# Designing a minibinder against 5-hydroxyisourate hydrolase

An arginine with histidines for neighbours marks this site on 5-hydroxyisourate hydrolase, an enzyme of uric acid breakdown. Nearby lie a hydrophobic patch and the protein's C-terminal tail.

Target sequence: MTTLSTHVLDAVRGVPAAGIAVTLLDPTGTEAVVARTDADGRITGFGADLAPATYRLRFDTGAYFADRGLETFYPEVTITFTVTDTPHLHVPLLLSPFAYSTYRGS

The 72-residue starting binder: SKIERVLKLLKEMARDDPNGYAEVKRLGENRYQVIIYIDDPRSGTYDVVTINVTEVDGEIPLVVPARRYRRQ

Folding the sequences together gives this model.
């Protein structure tokens, strides 16, 4: 069973992306958890332990940038990732209006 | 400055990984790399995540190549 975290950086403003809605989708594509990044841009847990499978994190980037008066190419960003038998998994997002990056953390 | 704030935040993101370590290399004016080493002692591997940080016209595009290594 694996716990999950994320951290979102707003690269255009140089700040954590606070208050962004993030949805965890289970392996069937059903919305399992919806959470929001805190003031530091973090979700430290999604309130569930994940069995090994394929999951998705969906970030509401469109609303985030719209609230800040910025256009974006990304109305949402969805990151599909695999969960194996590790105690924790970190899936961060480095976000700009017209580009993003992620990497696998632990 | 904005680039200094971004560098600070990237170092903090590296600390979200309990076995992680980050270093910052200055490559030139407004050009940096943040290099994150993420050790996986259970698998005998580690990842090197390189975040290229360049400020151009008030924007900081972040390009993140990564490579996994196996300890021998």
């Amino acid at each position: 069973m694996t716990t999950l975290s994320t951290h979102v950086l707003d690269a255009v403003r140089g700040v954590p992306a606070a208050g962004i809605a993030v949805t965890l989708l289970d392996p069937t594509g059903t919305e399992a958890v919806v959470a929001r990044t805190d003031a530091d841009g973090r979700i430290t847990g999604f309130g569930a332990d994940l069995a090994p499978a394929t999951y998705r994190l969906r970030f509401d980037t469109g609303a985030y940038f719209a609230d800040r008066g910025l256009e974006t190419f990304y109305p949402e960003v969805t990151i599909t990732f695999t969960v194996t038998d590790t105690p924790h998994l970190h899936v961060p997002l480095l976000l700009s209006p017209f580009a993003y990056s992620t990497y696998r953390g632990s | 400055s904005k680039i200094e704030r971004v560098l600070k935040l990237l170092k903090e993101m590296a600390r979200d990984d309990p076995n992680g370590y980050a270093e910052v290399k200055r490559l030139g004016e407004n050009r940096y790399q943040v290099i994150i080493y993420i050790d996986d002692p259970r698998s005998g591997t580690y990842d090197v995540v390189t975040i290229n940080v360049t400020e151009v016209d008030g924007e900081i595009p972040l390009v993140v190549p990564a490579r996994r290594y196996r300890r021998q």

That arginine, target Arg42, began in a salt bridge with Asp16 on the binder's first helix. The same helix laid Leu10 and Met13 against target Leu9 and Leu94, while the binder's strands and loops met the tail from Ser101 to Ser106. All structures and binding outcomes here were computer predictions, not measurements. Each set of swaps was made on the working design, the best up to that point, and compared with it.

1. With D17L/P18H/I51L, the binder was predicted to bind more weakly. Its loop residue Asp17 had hydrogen-bonded to target Ser106, which Pro18 grazed, and Ile51 on the third strand had rested on target Leu94. A leucine side chain cannot make aspartate's hydrogen bonds, a plausible cost, but the new complex was too uncertain to check.

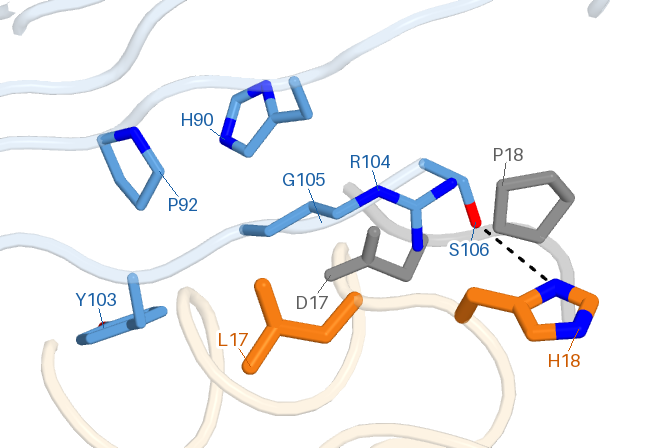
D17L/P18H near target His90, Gly105 and Ser106, with old side chains in gray, new ones in orange and target residues in blue. These views use one predicted model apiece and draw its polar contacts as dashes; a bond that most other predictions lack is treated as absent in the text.

2. K2L improved the modelled interface and entered the working design. At the start of the first helix, lysine had touched target Val12 and hydrogen-bonded to its backbone, whereas leucine leaned on target Arg13. Arginine has a greasy stem beneath its charged tip, so a neutral, hydrophobic neighbour may have suited it better than another positive charge.

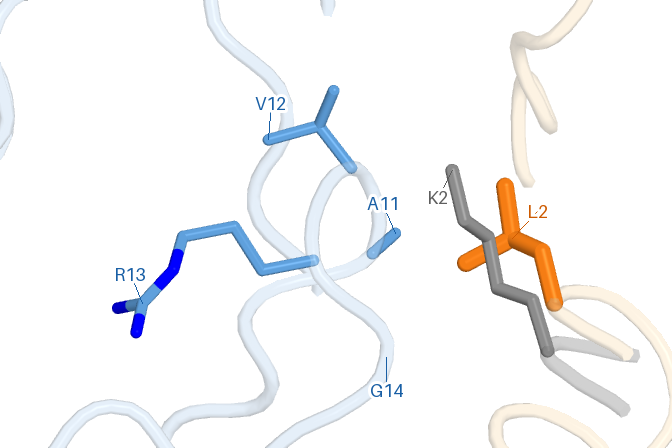
K2L beside target Val12 and Arg13.

3. L10W/D16N/L62Q made the modelled interaction much weaker, leaving no reliable placement for the binder. Helix residue Leu10 and loop residue Leu62 had both covered target Leu94, while Asp16 had engaged target His7, His90 and Arg42. Added bulk, lost charge or a polar group on the hydrophobic patch could each have been responsible.

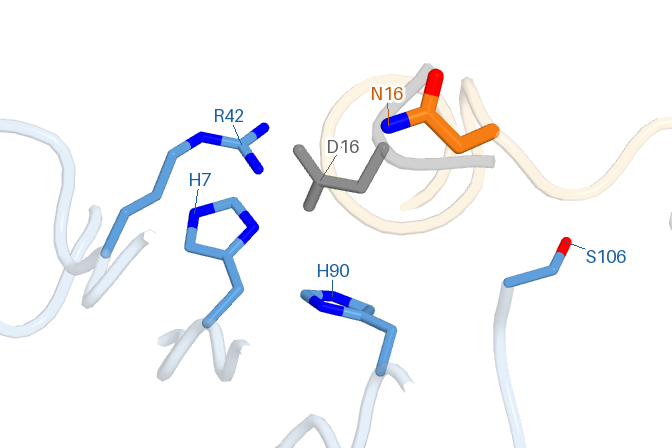
D16N among target His7, Arg42 and His90.

4. The L2E/R5S/D17T design was predicted to bind worse. On the helix, Glu2 gave up leucine's contact with target Arg13, and Ser5 still touched target Gly14 but lacked arginine's hydrogen bond to the Arg13 backbone. Thr17 bonded to the backbone of target Gly105 instead of Ser106. A looser hold around Arg13 may have contributed.

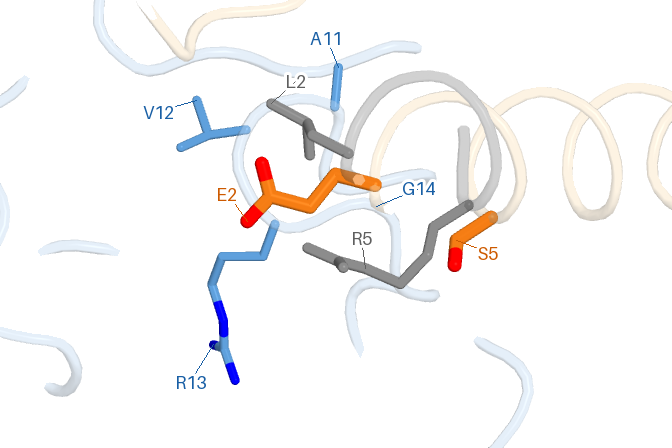
L2E/R5S alongside target Val12, Arg13 and Gly14.

5. After V6W/E12W/D47E, the modelled interface deteriorated sharply. Helix residues Val6 and Glu12 had only brushed the target, and Asp47 on the third strand had formed a salt bridge with target Arg104. The tryptophans may have crowded the helix face, though no trustworthy structure emerged to show it.

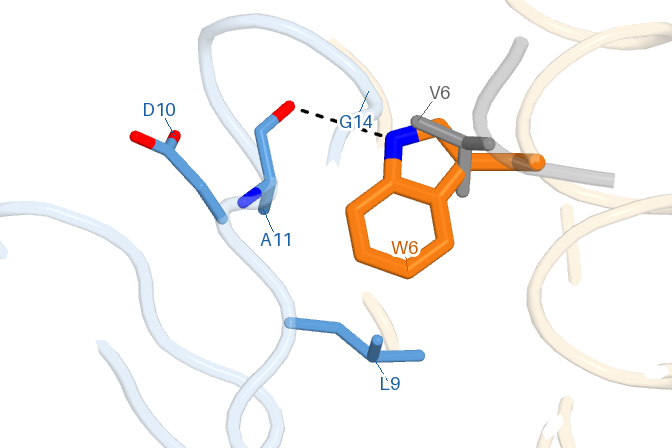
V6W near target Leu9, Ala11 and Gly14.

6. D17S/V63P, both in loops, was predicted to destabilize the complex severely, and the binder's position became uncertain. Asp17 had hydrogen-bonded to the backbone of target Ser106, while Val63 had no consistent partner. Serine may have been too short to hold that end of the tail, but its effect was not separated from the proline's.

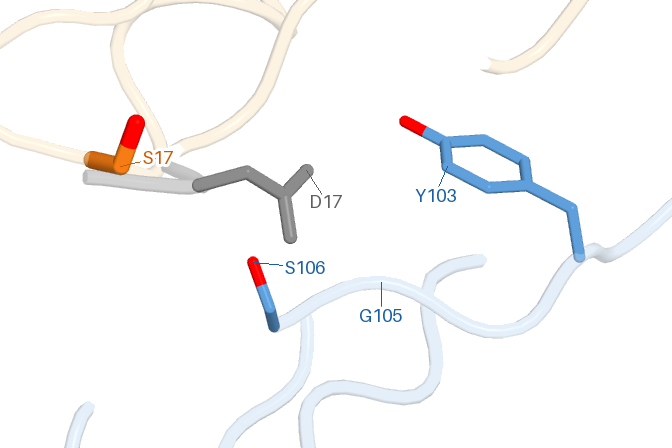
D17S with target Tyr103, Gly105 and Ser106.

7. The modelled interaction got weaker with R5M/L9M/L10F. On the helix, Arg5 had bonded to the target's Arg13 backbone, and the leucines had covered target Leu9, Val15, Pro16 and Leu94. The new contacts could not be resolved, so a lost hydrogen bond and a poorer hydrophobic fit remained guesses.

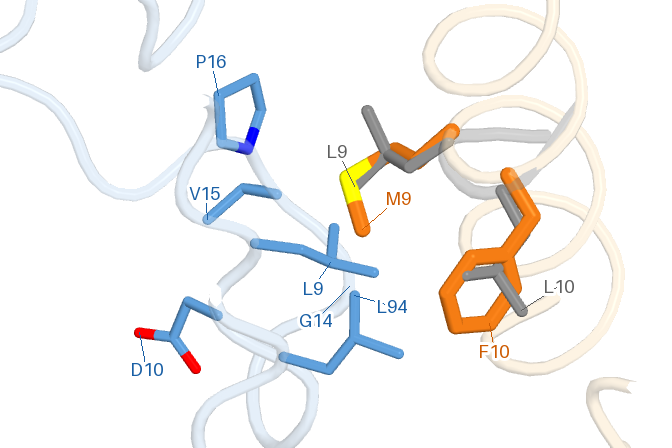
L9M/L10F facing target Leu9, Val15, Pro16 and Leu94.

8. With E12D/Y21T/T50P, the binder was predicted to bind more tightly, and all three swaps were kept. Glu12 had barely reached target Arg42, but Asp12 formed a salt bridge and a backbone hydrogen bond with it. The shorter acid probably placed its charge better, although the strand swaps at 21 and 50, which made no steady target contact, could have helped indirectly. Binder Leu10 eased away from target Leu94.

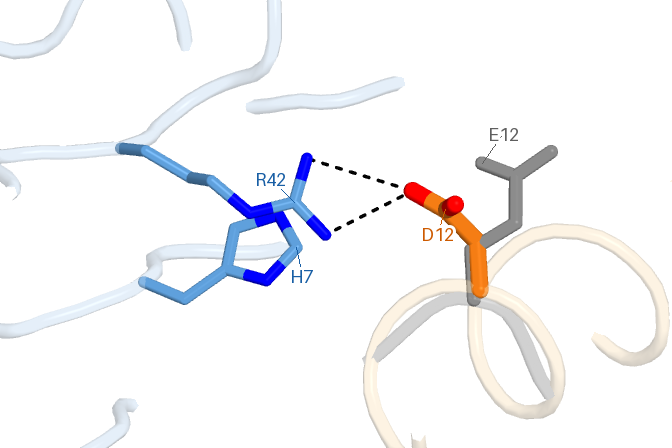
E12D next to target His7 and Arg42.

9. D12E/P18D weakened the modelled interaction. Restoring glutamate undid the salt bridge and hydrogen bond to target Arg42, and binder Asp16 lost its hydrogen bond to target His90. Asp18 gained a backbone-to-backbone bond with target Ser106, apparently too little to compensate. This supported the idea that side-chain length mattered at position 12.

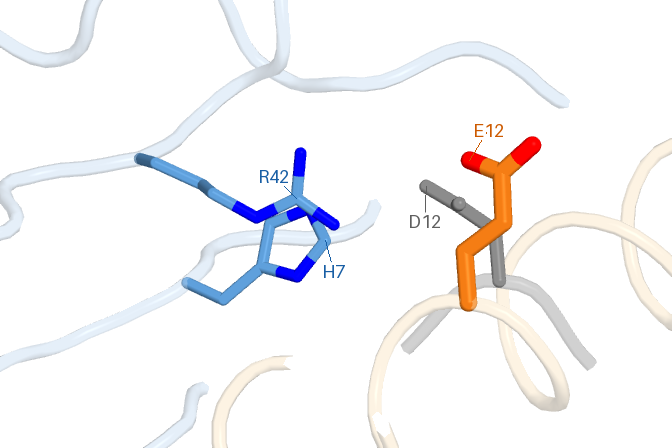
D12E next to target His7 and Arg42.

10. The L10K/D12K/R68P design was predicted to bind far worse and could not be placed with confidence. Lysines replaced a leucine at the target's hydrophobic patch and the acid paired with target Arg42, so buried charge and repulsion were plausible costs. Proline, replacing Arg68 near target Arg104, may also have disturbed the binder's fifth strand.

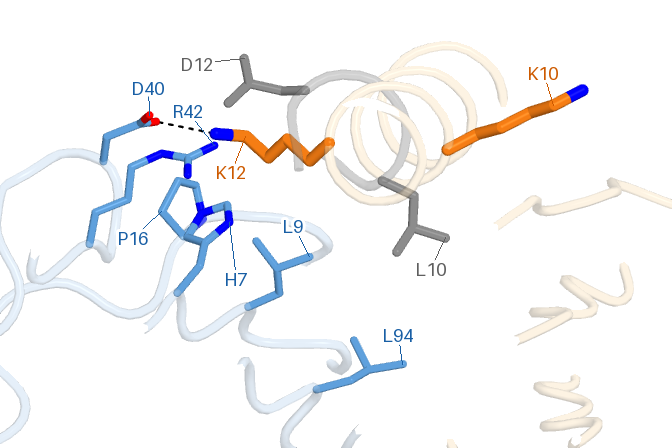
L10K/D12K opposite target Leu9, Arg42 and Leu94.

11. D17E/V63P was predicted to stabilize the complex and was carried forward. The longer Glu17 kept the bond to the target's Ser106 backbone, added one to its side chain, and lay against target His90 and Gly105. Pro63 touched target Ala11 and made a backbone hydrogen bond to Ser101, though binder Asp47 lost its salt bridge to target Arg104. The same proline had appeared in design 6, which pointed toward glutamate as the useful swap without proving it.

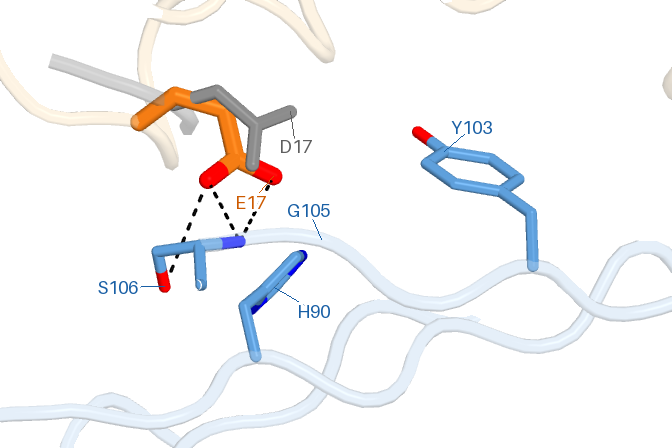
D17E near target His90, Gly105 and Ser106.

12. R68S made the modelled interface deteriorate. Arg68 had sat close to the like charge of target Arg104, yet it had also hydrogen-bonded to the backbone of target Arg104 and Gly105. Serine made no lasting contact. Arginine's reach seemed to be worth more than any relief from repulsion.

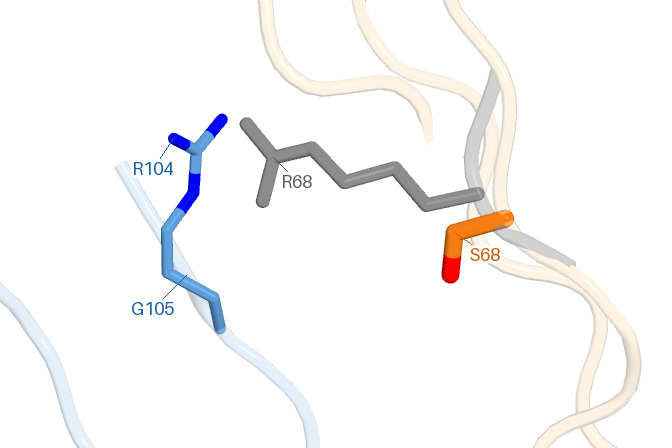
R68S beside target Arg104 and Gly105.

13. With D12W/P65Q, the binder was predicted to bind more weakly. Trp12 spread across target His7, Pro16, Asp40 and Arg42 but surrendered the salt bridge. On the fifth strand, Gln65 lost proline's contacts with target Leu94, Ser101 and Tyr103. Broad coverage may have been a poor substitute for charge pairing, though either swap could have hurt.

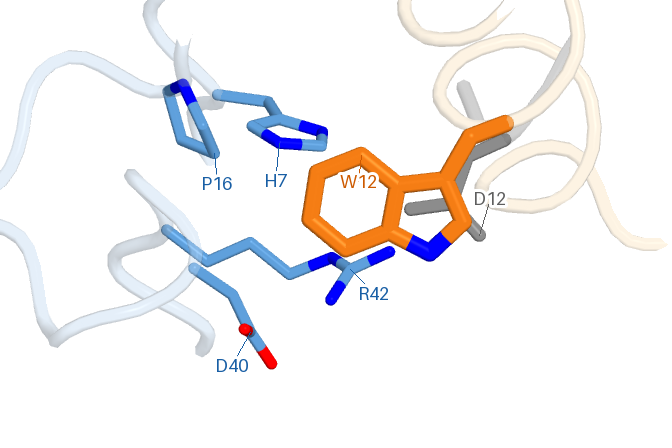
D12W among target His7, Pro16, Asp40 and Arg42.

14. G44N/P61S/P65T strengthened the modelled interaction and became the working design. The contacts did not readily explain why. None of the new residues consistently touched the target, whereas the strand prolines had: Pro61 at target Ser96, and Pro65 at Leu94, Ser101 and Tyr103. Elsewhere, binder Leu2 and Ile51 regained target Arg13 and Leu94, respectively, so the binder may have settled differently.

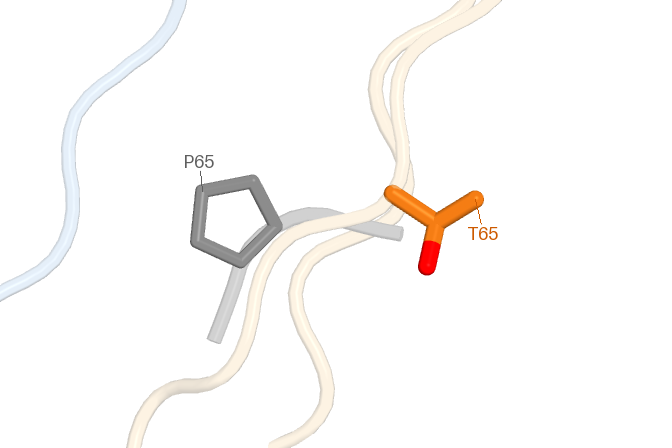
P65T, with the old binder laid onto the new pose and no target residue near enough to draw.

15. L62K was predicted to destabilize the complex greatly. The lysine kept this loop position's contact with target Leu94 and its backbone bond to Ser101, and even added target Ala11, Leu95 and a hydrogen bond to Ser96. The cost of pulling a charge out of water onto a hydrophobic surface probably outweighed those gains.

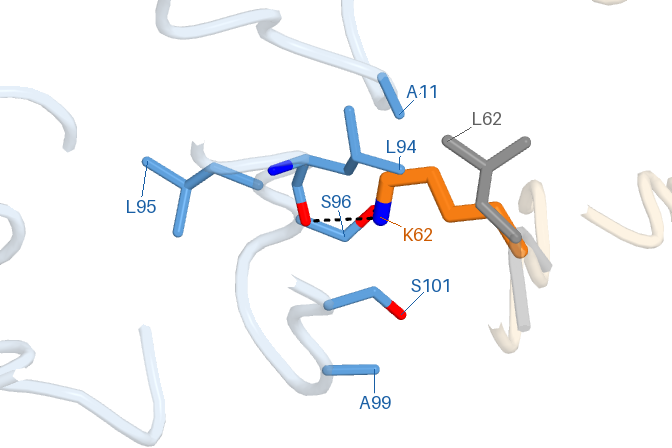
L62K with target Ala11, Leu94, Leu95, Ser96 and Ser101.

16. The modelled interface deteriorated badly with D16F. Aspartate had hydrogen-bonded to target His7, touched His90 and paired with Arg42. Phenylalanine met target Tyr103 instead, the binder shifted, and its Asp12 also lost the Arg42 salt bridge. This lone swap suggested that Asp16 helped hold the whole helix in place.

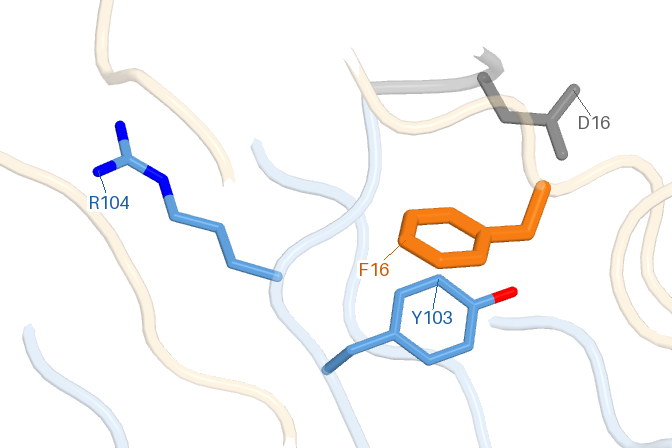
D16F near target Tyr103 and Arg104, with the old binder laid onto the new pose.

17. The R5N/L10W/D12Y design was predicted to bind far more weakly. It replaced the helix residues that had bonded to the target's Arg13 backbone, covered its Leu9 and Leu94, and paired with its Arg42. Without a dependable structure, crowding by the aromatic rings and loss of the acid were only possible explanations.

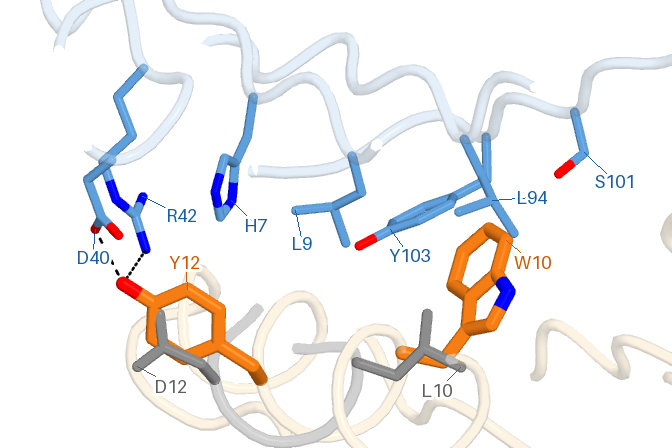
L10W/D12Y facing target Leu9, Arg42 and Leu94.

18. After E17S/L62V, the modelled interaction was much weaker. Ser17 lost touch with target His90 and bonded to the backbone of Gly105 rather than Ser106. Val62 kept leucine's partners, target Leu94 and Ser101. The result echoed the serine in design 6, although the smaller valine may also have fitted less snugly.

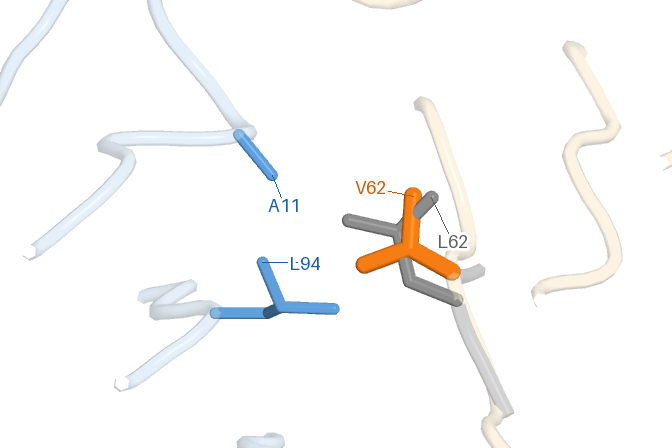
L62V beside target Ala11 and Leu94.

Design 14 was the best overall and was predicted to bind far better than the starting binder, with a confidently modelled interface. It carried K2L/E12D/D17E/Y21T/G44N/T50P/P61S/V63P/P65T.

Final sequence: SLIERVLKLLKDMARDEPNGTAEVKRLGENRYQVIIYIDDPRSNTYDVVPINVTEVDGEISLPVTARRYRRQ

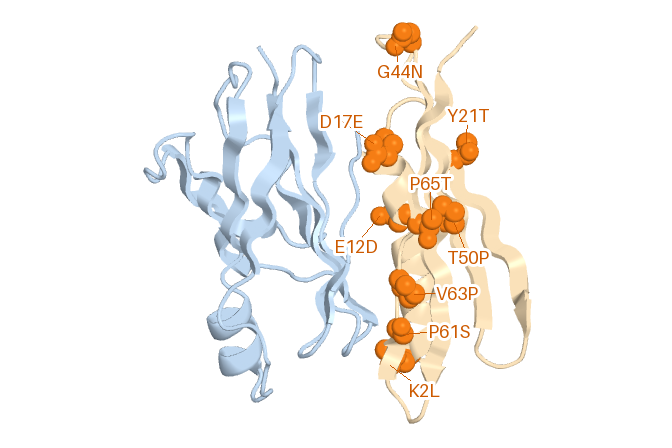
The whole final complex, with the target in pale blue, the binder in pale orange and side chains that differ from the start as orange spheres.

The predictions favored short acids at binder positions 12 and 16, both facing target Arg42, and a longer acid at 17 to reach target His90 and the end of the tail. They also favored aliphatic cover for the patch around target Leu9 and Leu94, supplied by binder Leu9, Leu10, Met13, Ile51 and Leu62. Binder Val49 and Val64 rested on target Tyr103, though they, like Met13, were never varied. At the edges, the preferred residues were Leu2 and Arg5 by target Arg13, and Arg68 by target Arg104.

The clearest things to avoid, judging from single swaps, were phenylalanine at 16, lysine at 62 and serine at 68. Designs with an aromatic ring at 10 or 12, or a small polar residue at 17, were also predicted to bind worse, though always alongside other swaps. In these models, the target rewarded side chains of matching charge and length more reliably than side chains that simply touched more of it.